The starting design was a nanobody modelled against the molybdopterin synthase catalytic subunit from Sphingomonadales, which it met with CDR2, CDR3 and one face of its framework. All structures and effects described here were computed rather than measured, with each effect obtained by comparing predicted interfaces.

Target sequence: MIDARIQAGDFEPGRQLQRLEELGAGAIASMTIVLRAAADVREVQIDHYPALARNVLARIAAEAETRFGLSGIILIHRHGLLAPGDRIALAAATSADPKAALDGCAFLSESLGKTAPFWRKDVKEDGSAVWR

Starting nanobody: QWQLVESGGGLVQAGGSLRLSCTASGFVLDGHSEGWYRQTAGNEREWVALIMGNGADYYADSVKGRFTISRDNAKNTVYLQMNSLKPEDTAVYYCTAFMLKSSSYLRKYWGQGTPVTVSS

Co-folded model of the target and the binder:
């Protein structure tokens, strides 16, 4: 199973992990990425280009499945208007081999940060904005 | 310590061509994804092109067929070839590169920009 999604709304990590448990592979590893920002940041705007982002996330998931022999993958990335402290992304992997689950999850979460085409603008309390 | 430096901007007649260059120092572009953005006065930055670490390239609809992004890893440089330029392409063009190691999620390197003016 591969589920790679982009959404504006929040997600529940526990419910997503339950979906992987139902596959019965054995080991599950996950990384929830929580948005952090400087104290003077009021909100964070996450821009993306839907077709581009969908394509790249699907490629990241397919590579992880092949490289690590994963039984299931959930990859969720949020977009739009967020606040510091919000969940922004989830990378989760399941395998019968615990090391494969851990290594696959690490690959997924690292790939999100360094290759997924999302752009961040921090909007400060005074209304000014900085692209990150 | 690190820097992205754009060059190649300037004044050009409509229908003409320019090639923008963006050279990195302090880090290696090989393995990174790089892109070009542009900004007109009073507007938000808009995405123009992206080249991924594996070489796959993507373009905004407004520039497809006219602009080409490429990377020369040996020169640590990314290029934007802009053909069939239109007055609406007038903007400051920014180079960006994804940070492979950062304590902040979705951090990027940004250049200072190079202005392009397309006269009618």
């Amino acid at each position: 199973m591969i589920d790679a999604r982009i959404q504006a709304g929040d997600f529940e990590p526990g419910r997503q992990l339950q979906r992987l448990e139902e596959l019965g592979a054995g080991a599950i590893a996950s990384m929830t990425i929580v948005l952090r920002a400087a104290a003077d940041v009021r909100e964070v705007q996450i821009d993306h280009y839907p077709a581009l982002a969908r394509n790249v996330l699907a490629r990241i998931a397919a590579e992880a499945e092949t490289r690590f022999g994963l039984s299931g993958i959930i990859l969720i990335h949020r977009h739009g208007l967020l606040a510091p402290g919000d969940r922004i992304a989830l990378a989760a992997a399941t395998s019968a081999d615990p090391k494969a689950a851990l290594d696959g999850c690490a690959f997924l979460s690292e790939s999100l940060g360094k290759t997924a085409p999302f752009w961040r603008k921090d909007v400060k309390e005074d209304g000014s904005a900085v692209w990150r | 310590q690190w820097q992205l430096v754009e060059s190649g901007g300037g004044l050009v007649q409509a229908g003409g061509s320019l090639r923008l260059s963006c050279t990195a120092s302090g880090f290696v572009l090989d393995g990174h994804s790089e892109g070009w953005y542009r900004q007109t006065a009073g507007n938000e930055r808009e995405w123009v092109a992206l080249i991924m670490g594996n070489g796959a390239d993507y373009y905004a609809d407004s520039v497809k067929g006219r602009f080409t992004i490429s990377r020369d890893n040996a020169k640590n440089t990314v290029y934007l070839q802009m053909n069939s330029l239109k007055p609406e392409d007038t903007a400051v063009y920014y180079c960006t590169a994804f940070m492979l190691k950062s304590s902040s999620y979705l951090r990027k390197y940004w250049g200072q920009g190079t202005p392009v003016t397309v006269s009618s």

Residues are numbered sequentially along each chain, not by an antibody scheme. On one side of the interface, binder W47, L50, M52 and Y58 lay against the target helix bearing L52, V56 and R59. On the other, binder Y37, F98, K108 and W110 gathered around W119 on a target strand, and binder E44 formed a salt bridge with target K121. CDR3 extended further, bringing Y105 against target I33 and I88, and L106 against target I46 and F118. This design was the current lead at the outset, and each step was made from, and compared with, the current lead.

Step 1 made the binder changes Y58->M/F98->V. In CDR2, Y58 had rested on target L52 and hydrogen-bonded to R59, while F98 in CDR3 had covered target K114 through P117 and W119. Predicted affinity fell. M58 lay against target N55 and V56, V98 reached only K114, and binder Y37 lost its hydrogen bond to target W119. Binder R45 and M52 also lost packing, which suggests a broader loosening that could not be assigned to either change.

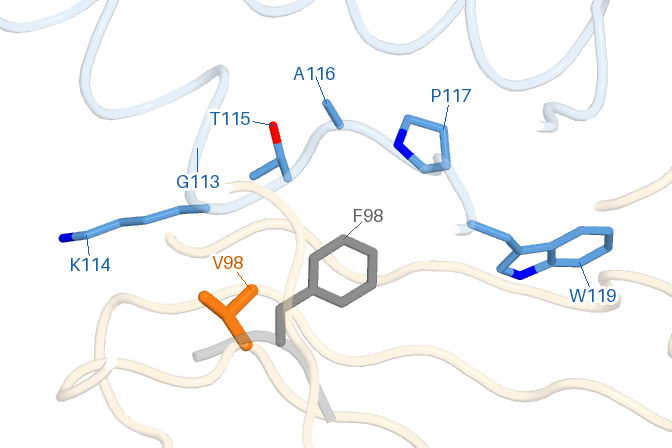
F98->V is shown near target K114 through P117 and W119, with the old side chain gray, the new one orange and target residues blue. In every panel, a dashed line is a polar contact in that particular model; the text goes by what most predictions agree on, which may be fewer bonds.

Step 2 combined Y58->L/Y105->K. Y58 had contacted target L52 and R59. Y105 had nestled among target I33, H77, I88, L112 and G113, hydrogen-bonding to H77 and, through its backbone, to R120. Predicted binding was greatly reduced, and the nanobody could no longer be placed reliably. A charged lysine probably suited this largely nonpolar site poorly, although the change at 58 may have contributed.

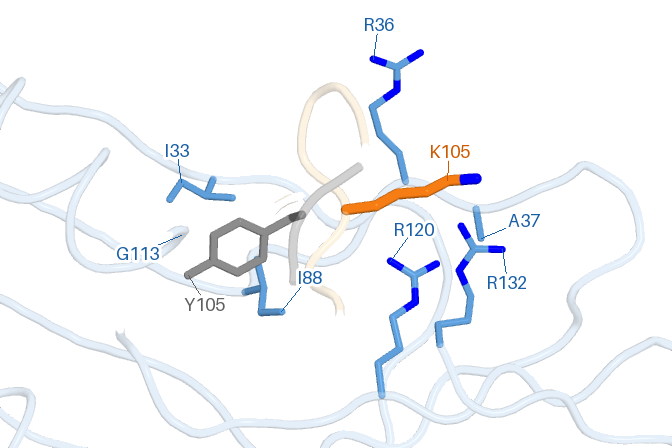
Y105->K is shown with target I33, I88, G113 and R120.

In step 3, L50->I/F98->Y altered a CDR2 leucine that had touched target L52 and the ring that had lain beside target P117 and W119. The pair was predicted to weaken binding severely. No dependable complex emerged, so contacts could not explain the result. The added hydroxyl at 98 may have lacked room or a polar partner.

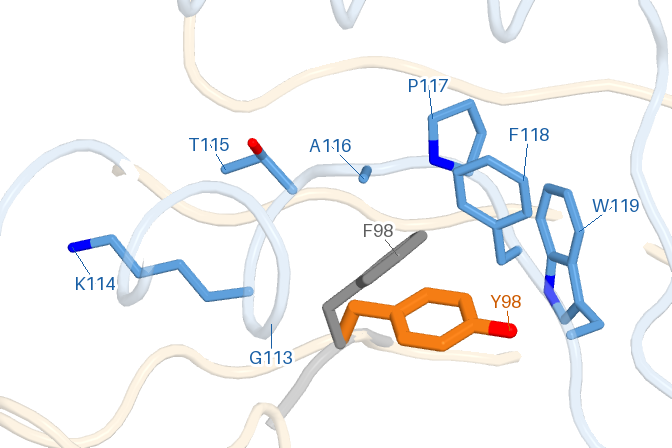
F98->Y is overlaid on the current lead's pose, beside target K114, P117 and W119.

Step 4, L50->V/F98->Y, replaced the same two residues, which had faced target L52 and the stretch from K114 to P117, respectively. Predicted affinity fell steeply, and the binding mode was again uncertain. The tyrosine shared with step 3 was a plausible cause, but both steps also put a beta-branched residue at 50, where it might have fitted less well than leucine.

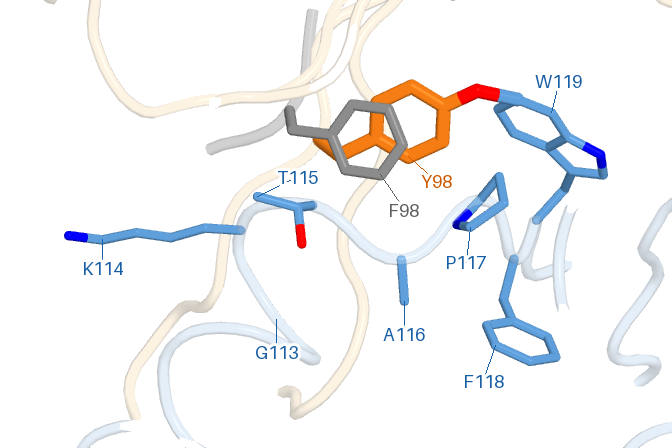
F98->Y appears alongside the target segment from G113 to W119.

Step 5 introduced Y58->L/F98->L, replacing the rings that had met target L52 and R59 on one side and K114 through P117 and W119 on the other. Predicted binding was reduced. L58 touched target L52, N55 and R59 without the hydrogen bond, and L98 kept only K114 and T115. Binder N54 gained a hydrogen bond to target E63, while binder R45 and Y105 lost contact with target W131 and L112, respectively. The leucines appeared to preserve the general arrangement with a poorer fit.

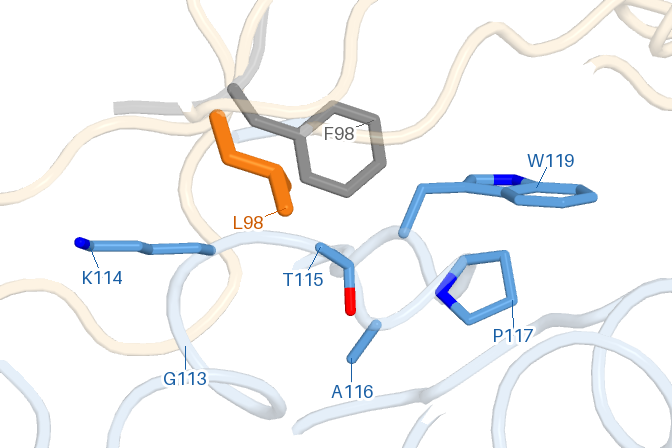
F98->L is shown with target K114, T115, P117 and W119.

Step 6 tested A56->W/K108->L. A56 in CDR2 had only grazed target R59, whereas K108 in CDR3 had hydrogen-bonded to the backbone of target F118 and leaned on W119. Predicted affinity fell sharply, leaving no trustworthy pose. Leucine has no side-chain donor to maintain that bond, and tryptophan may have been too bulky at 56.

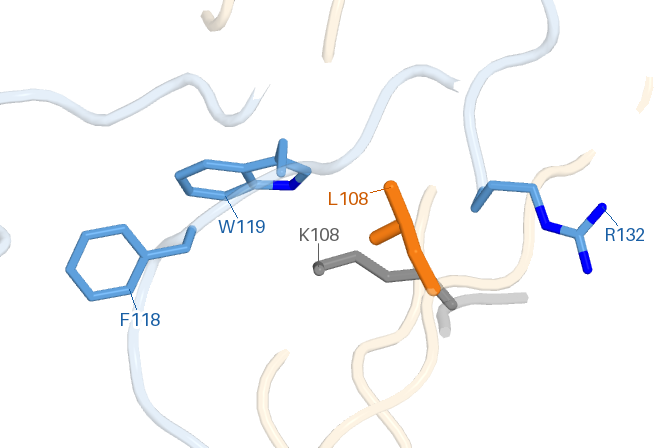
K108->L is overlaid on the current lead's pose, near target F118, W119 and R132.

The changes in step 7 were S33->T/L106->I. S33 in CDR1 had made marginal contact with target T115, and L106 had sat against target I46 and F118. Together they were predicted to weaken binding greatly. There were no reliable new contacts to examine. Both changes conserve chemical character but add a branch next to the backbone, which may have disturbed loop shape or close packing.

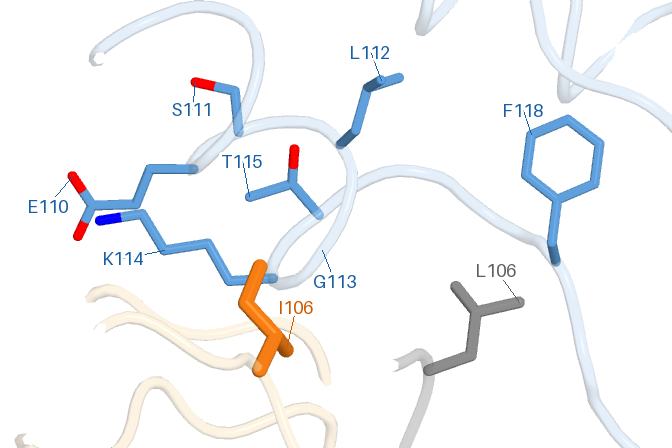
L106->I is overlaid on the current lead's pose, near target L112, G113 and F118.

Step 8 made the single change Y105->N, at the residue that had lain between target I33, I88 and L112 and bonded to H77. Predicted binding was much reduced, and the pose became uncertain. This loss belonged to position 105 alone. A short polar amide probably could not replace the broad surface that an aromatic ring offered to these nonpolar residues.

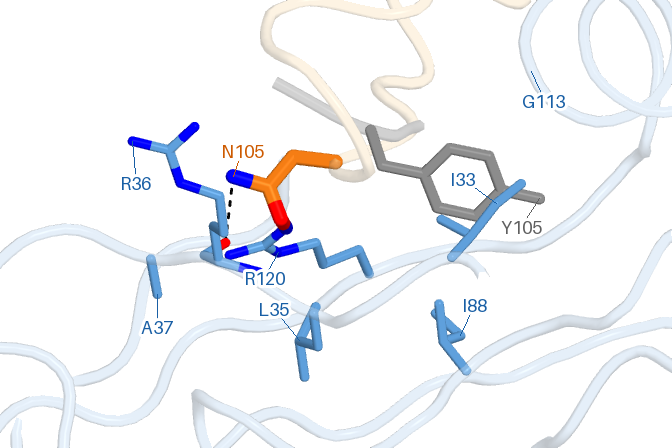
Y105->N is shown with target I33, I88, G113 and R120.

Step 9 paired Y58->K/Y105->W, exchanging the tyrosine on target L52 and R59 and the tyrosine on target I33, H77 and I88. Predicted affinity fell far below that of the current lead, with no well-defined complex. Lysine at 58 would have brought positive charge close to target R59, a possible source of repulsion. The effect of the tryptophan could not be separated from it.

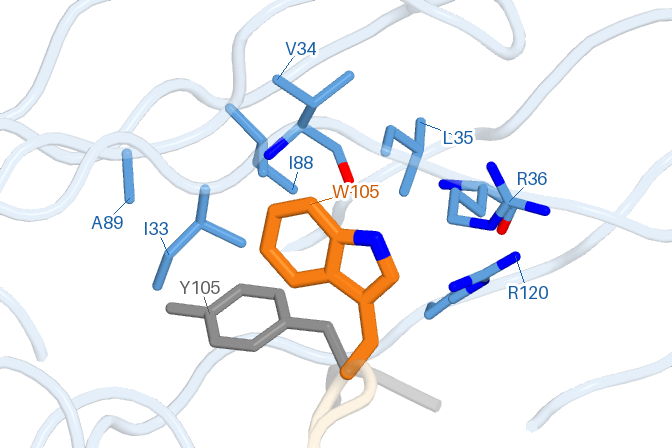
Y105->W is overlaid on the current lead's pose, among target I33, I88, A89 and R120.

In step 10, A56->R/F98->L replaced the alanine that had brushed target R59 and the phenylalanine that had spanned target K114 through P117 and W119. Predicted binding was strongly reduced, and the placement was unreliable. Because L98 had been compatible with a defined pose in step 5, repulsion between the new arginine and target R59 was a reasonable suspect, though it was not isolated.

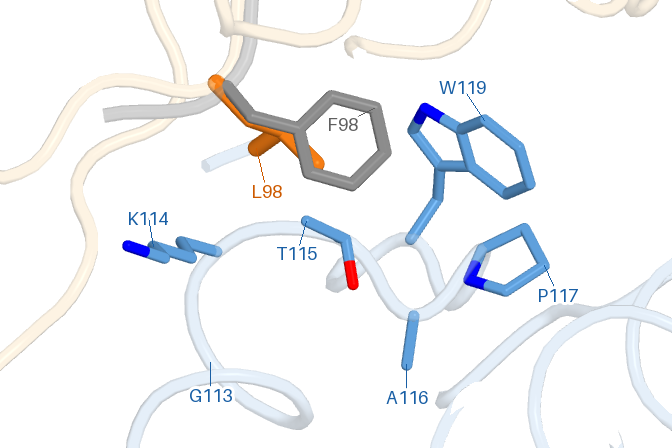
F98->L is overlaid on the current lead's pose, beside target K114, T115, P117 and W119.

Step 11 examined Y58->A alone, at the side chain that had covered target L52 and bonded to R59. The change was predicted to weaken binding substantially, and no convincing pose remained. A methyl group presumably could not reach across to the target helix, which suggests that the tyrosine helped anchor this side of the interface.

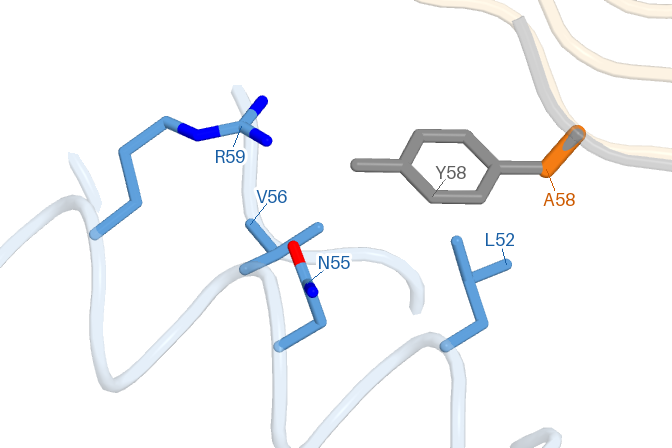
Y58->A is overlaid on the current lead's pose, facing target L52, N55, V56 and R59.

Step 12 applied Y105->K/K108->E within CDR3. Y105 had occupied the site around target I33, H77 and I88, and K108 had engaged target F118 and W119. Predicted affinity fell markedly, and the complex could not be modelled with confidence. Lysine again seemed a poor substitute for the ring at 105, while glutamate at 108 could not donate the original hydrogen bond.

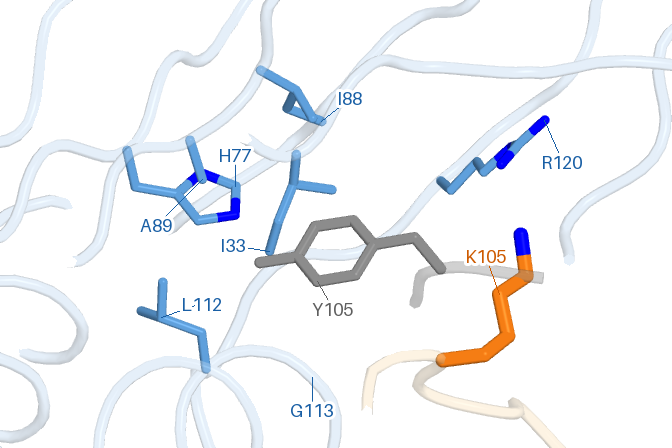
Y105->K is overlaid on the current lead's pose, among target I33, H77, I88 and L112.

Step 13 made only K108->D, replacing the lysine that had lain along target W119 and bonded to the F118 backbone. Predicted binding was greatly reduced, without a credible pose. Aspartate is short and negatively charged, so it would be a poor partner for a backbone carbonyl. The leucine, glutamate and aspartate variants were all consistent with a need for a hydrogen-bond donor here.

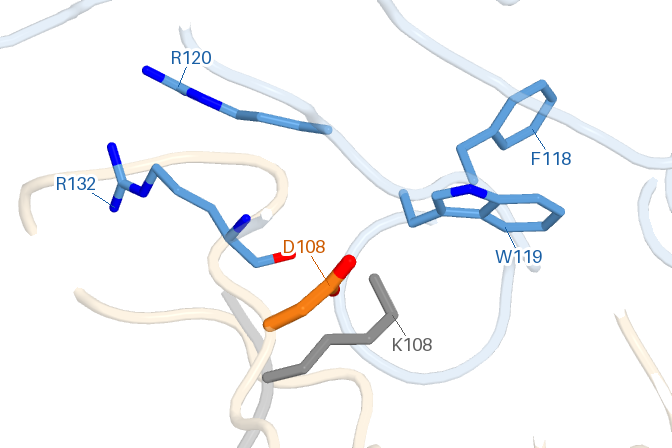
K108->D is shown with target F118, W119, R120 and R132.

Step 14 tested L106->F, where leucine had fitted against target I46 and F118. Predicted affinity fell by a wide margin, and the nanobody's position became uncertain. Since both side chains are nonpolar, shape was the likelier explanation, with the larger, rigid ring perhaps unable to fit the space that leucine had used.

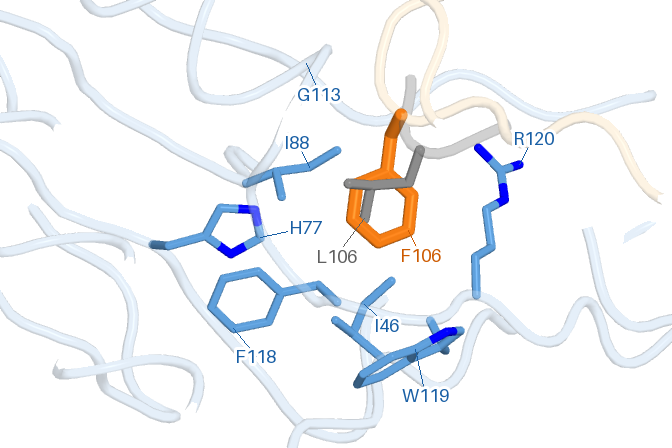
L106->F is shown with target I46, H77, I88 and F118.

Step 15 combined A56->P/R107->A. A56 had lightly touched target R59, and R107 in CDR3 had lain against target R132, placing two positive charges close together. Predicted affinity rose, and this variant became the current lead, carrying both changes forward. P56 now rested on target R59, while A107 scarcely reached R132. Relief of charge repulsion may have helped, as may the closer packing and backbone restraint of proline, but their shares were unresolved.

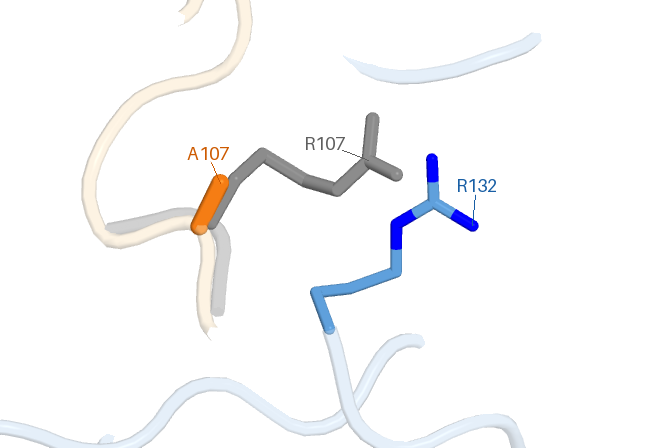
R107->A is shown next to target R132.

Step 16 added N54->E/L106->Q. N54 in CDR2 had been at the edge of contact with target R59, and L106 had adjoined target I46 and F118. Predicted binding was reduced, and neither change was kept. E54 found no steady partner, while Q106 touched target G113 and hydrogen-bonded to the A116 backbone. Binder S33 gained bonds to the backbone of target K114 and T115, but binder F98 lost contact with those residues and E44 lost its salt bridge to target K121. The new polar contacts apparently did not compensate for the interactions given up.

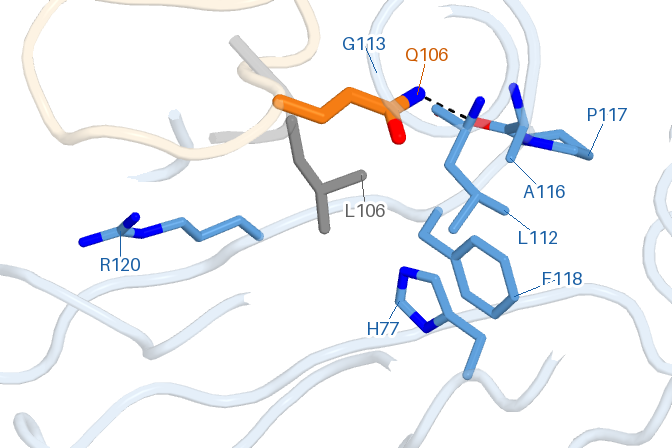
L106->Q is shown with target G113, A116 and F118.

Step 17 made the single change F98->P, at the ring that had covered target K114 through P117 and W119. It was predicted to strengthen binding and was retained in the current lead. P98 only grazed target K114, and binder W110 lost contact with target W119. However, the backbones of binder R45 and D61 gained hydrogen bonds to target W119 and Y49, respectively, and binder A60 settled against Y49. Variants containing valine, leucine or tyrosine at 98 had fared worse, albeit alongside other changes, so proline may have acted through backbone shape, letting the framework sit more closely.

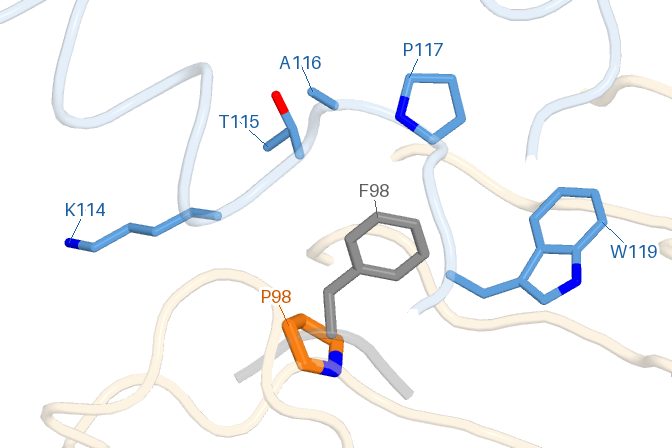
F98->P is shown with target K114 through P117 and W119.

Step 18 introduced S102->P/Y105->W in CDR3. S102 had made no consistent target contact, while Y105 had met target I33, H77, I88, L112 and G113. Predicted binding was improved, and both changes were kept. W105 preserved the hydrogen bonds to target H77 and R120 and extended its packing to A89. Binder W110 regained target W119, although binder L100 left target K114, and binder S104 and D61 each lost a hydrogen bond, to target R120 and Y49. The indole may have filled the site more fully and proline may have stiffened the loop, but neither was tested alone. The contrast with step 9 suggested that Y58->K or the earlier background accounted for that loss.

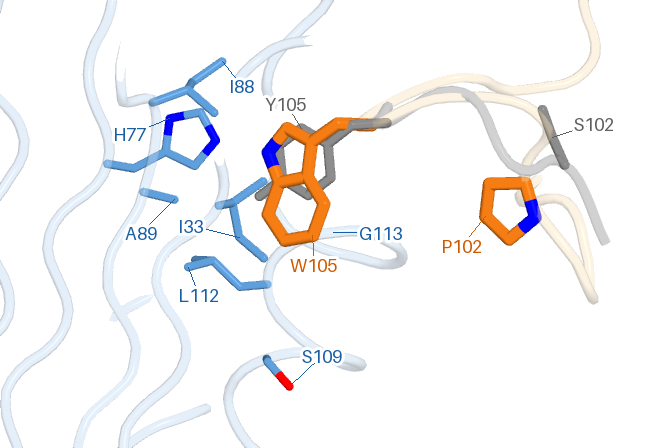
Y105->W and S102->P are shown with target I33, H77, I88, A89 and L112.

The best design overall was that of step 18, carrying A56->P/F98->P/S102->P/Y105->W/R107->A. Its predicted binding was greatly improved over the start, and its interface was modelled with confidence.

Final nanobody: QWQLVESGGGLVQAGGSLRLSCTASGFVLDGHSEGWYRQTAGNEREWVALIMGNGPDYYADSVKGRFTISRDNAKNTVYLQMNSLKPEDTAVYYCTAPMLKPSSWLAKYWGQGTPVTVSS

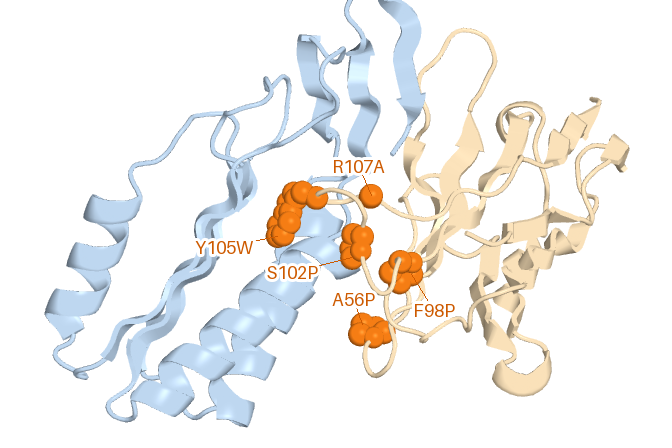
The whole final complex is shown with the target pale blue, the binder pale orange and side chains that differ from the start as orange spheres.

For this target, the predictions favored a large aromatic residue at binder position 105, able to cover target I33, I88 and L112 while hydrogen-bonding to H77. They also favored leucine at 106 against target I46 and F118, lysine at 108 for the F118 backbone, and tyrosine at 58 along the target helix at L52, N55 and V56. Binder Y37, E44, R45, W47 and W110 supplied framework contacts around target Y49, W119, K121 and W131, although they were never varied. Proline was preferred at 98 despite touching less of the target, while prolines at 56 and 102, a small neutral residue at 107 and tryptophan over tyrosine at 105 were supported only in pairs. The predictions argued against small or charged residues at 105, an aromatic ring at 106, acidic residues at 108 and truncation at 58. More tentatively, they disfavored a polar residue at 106 and positive charge facing target R59 or R132.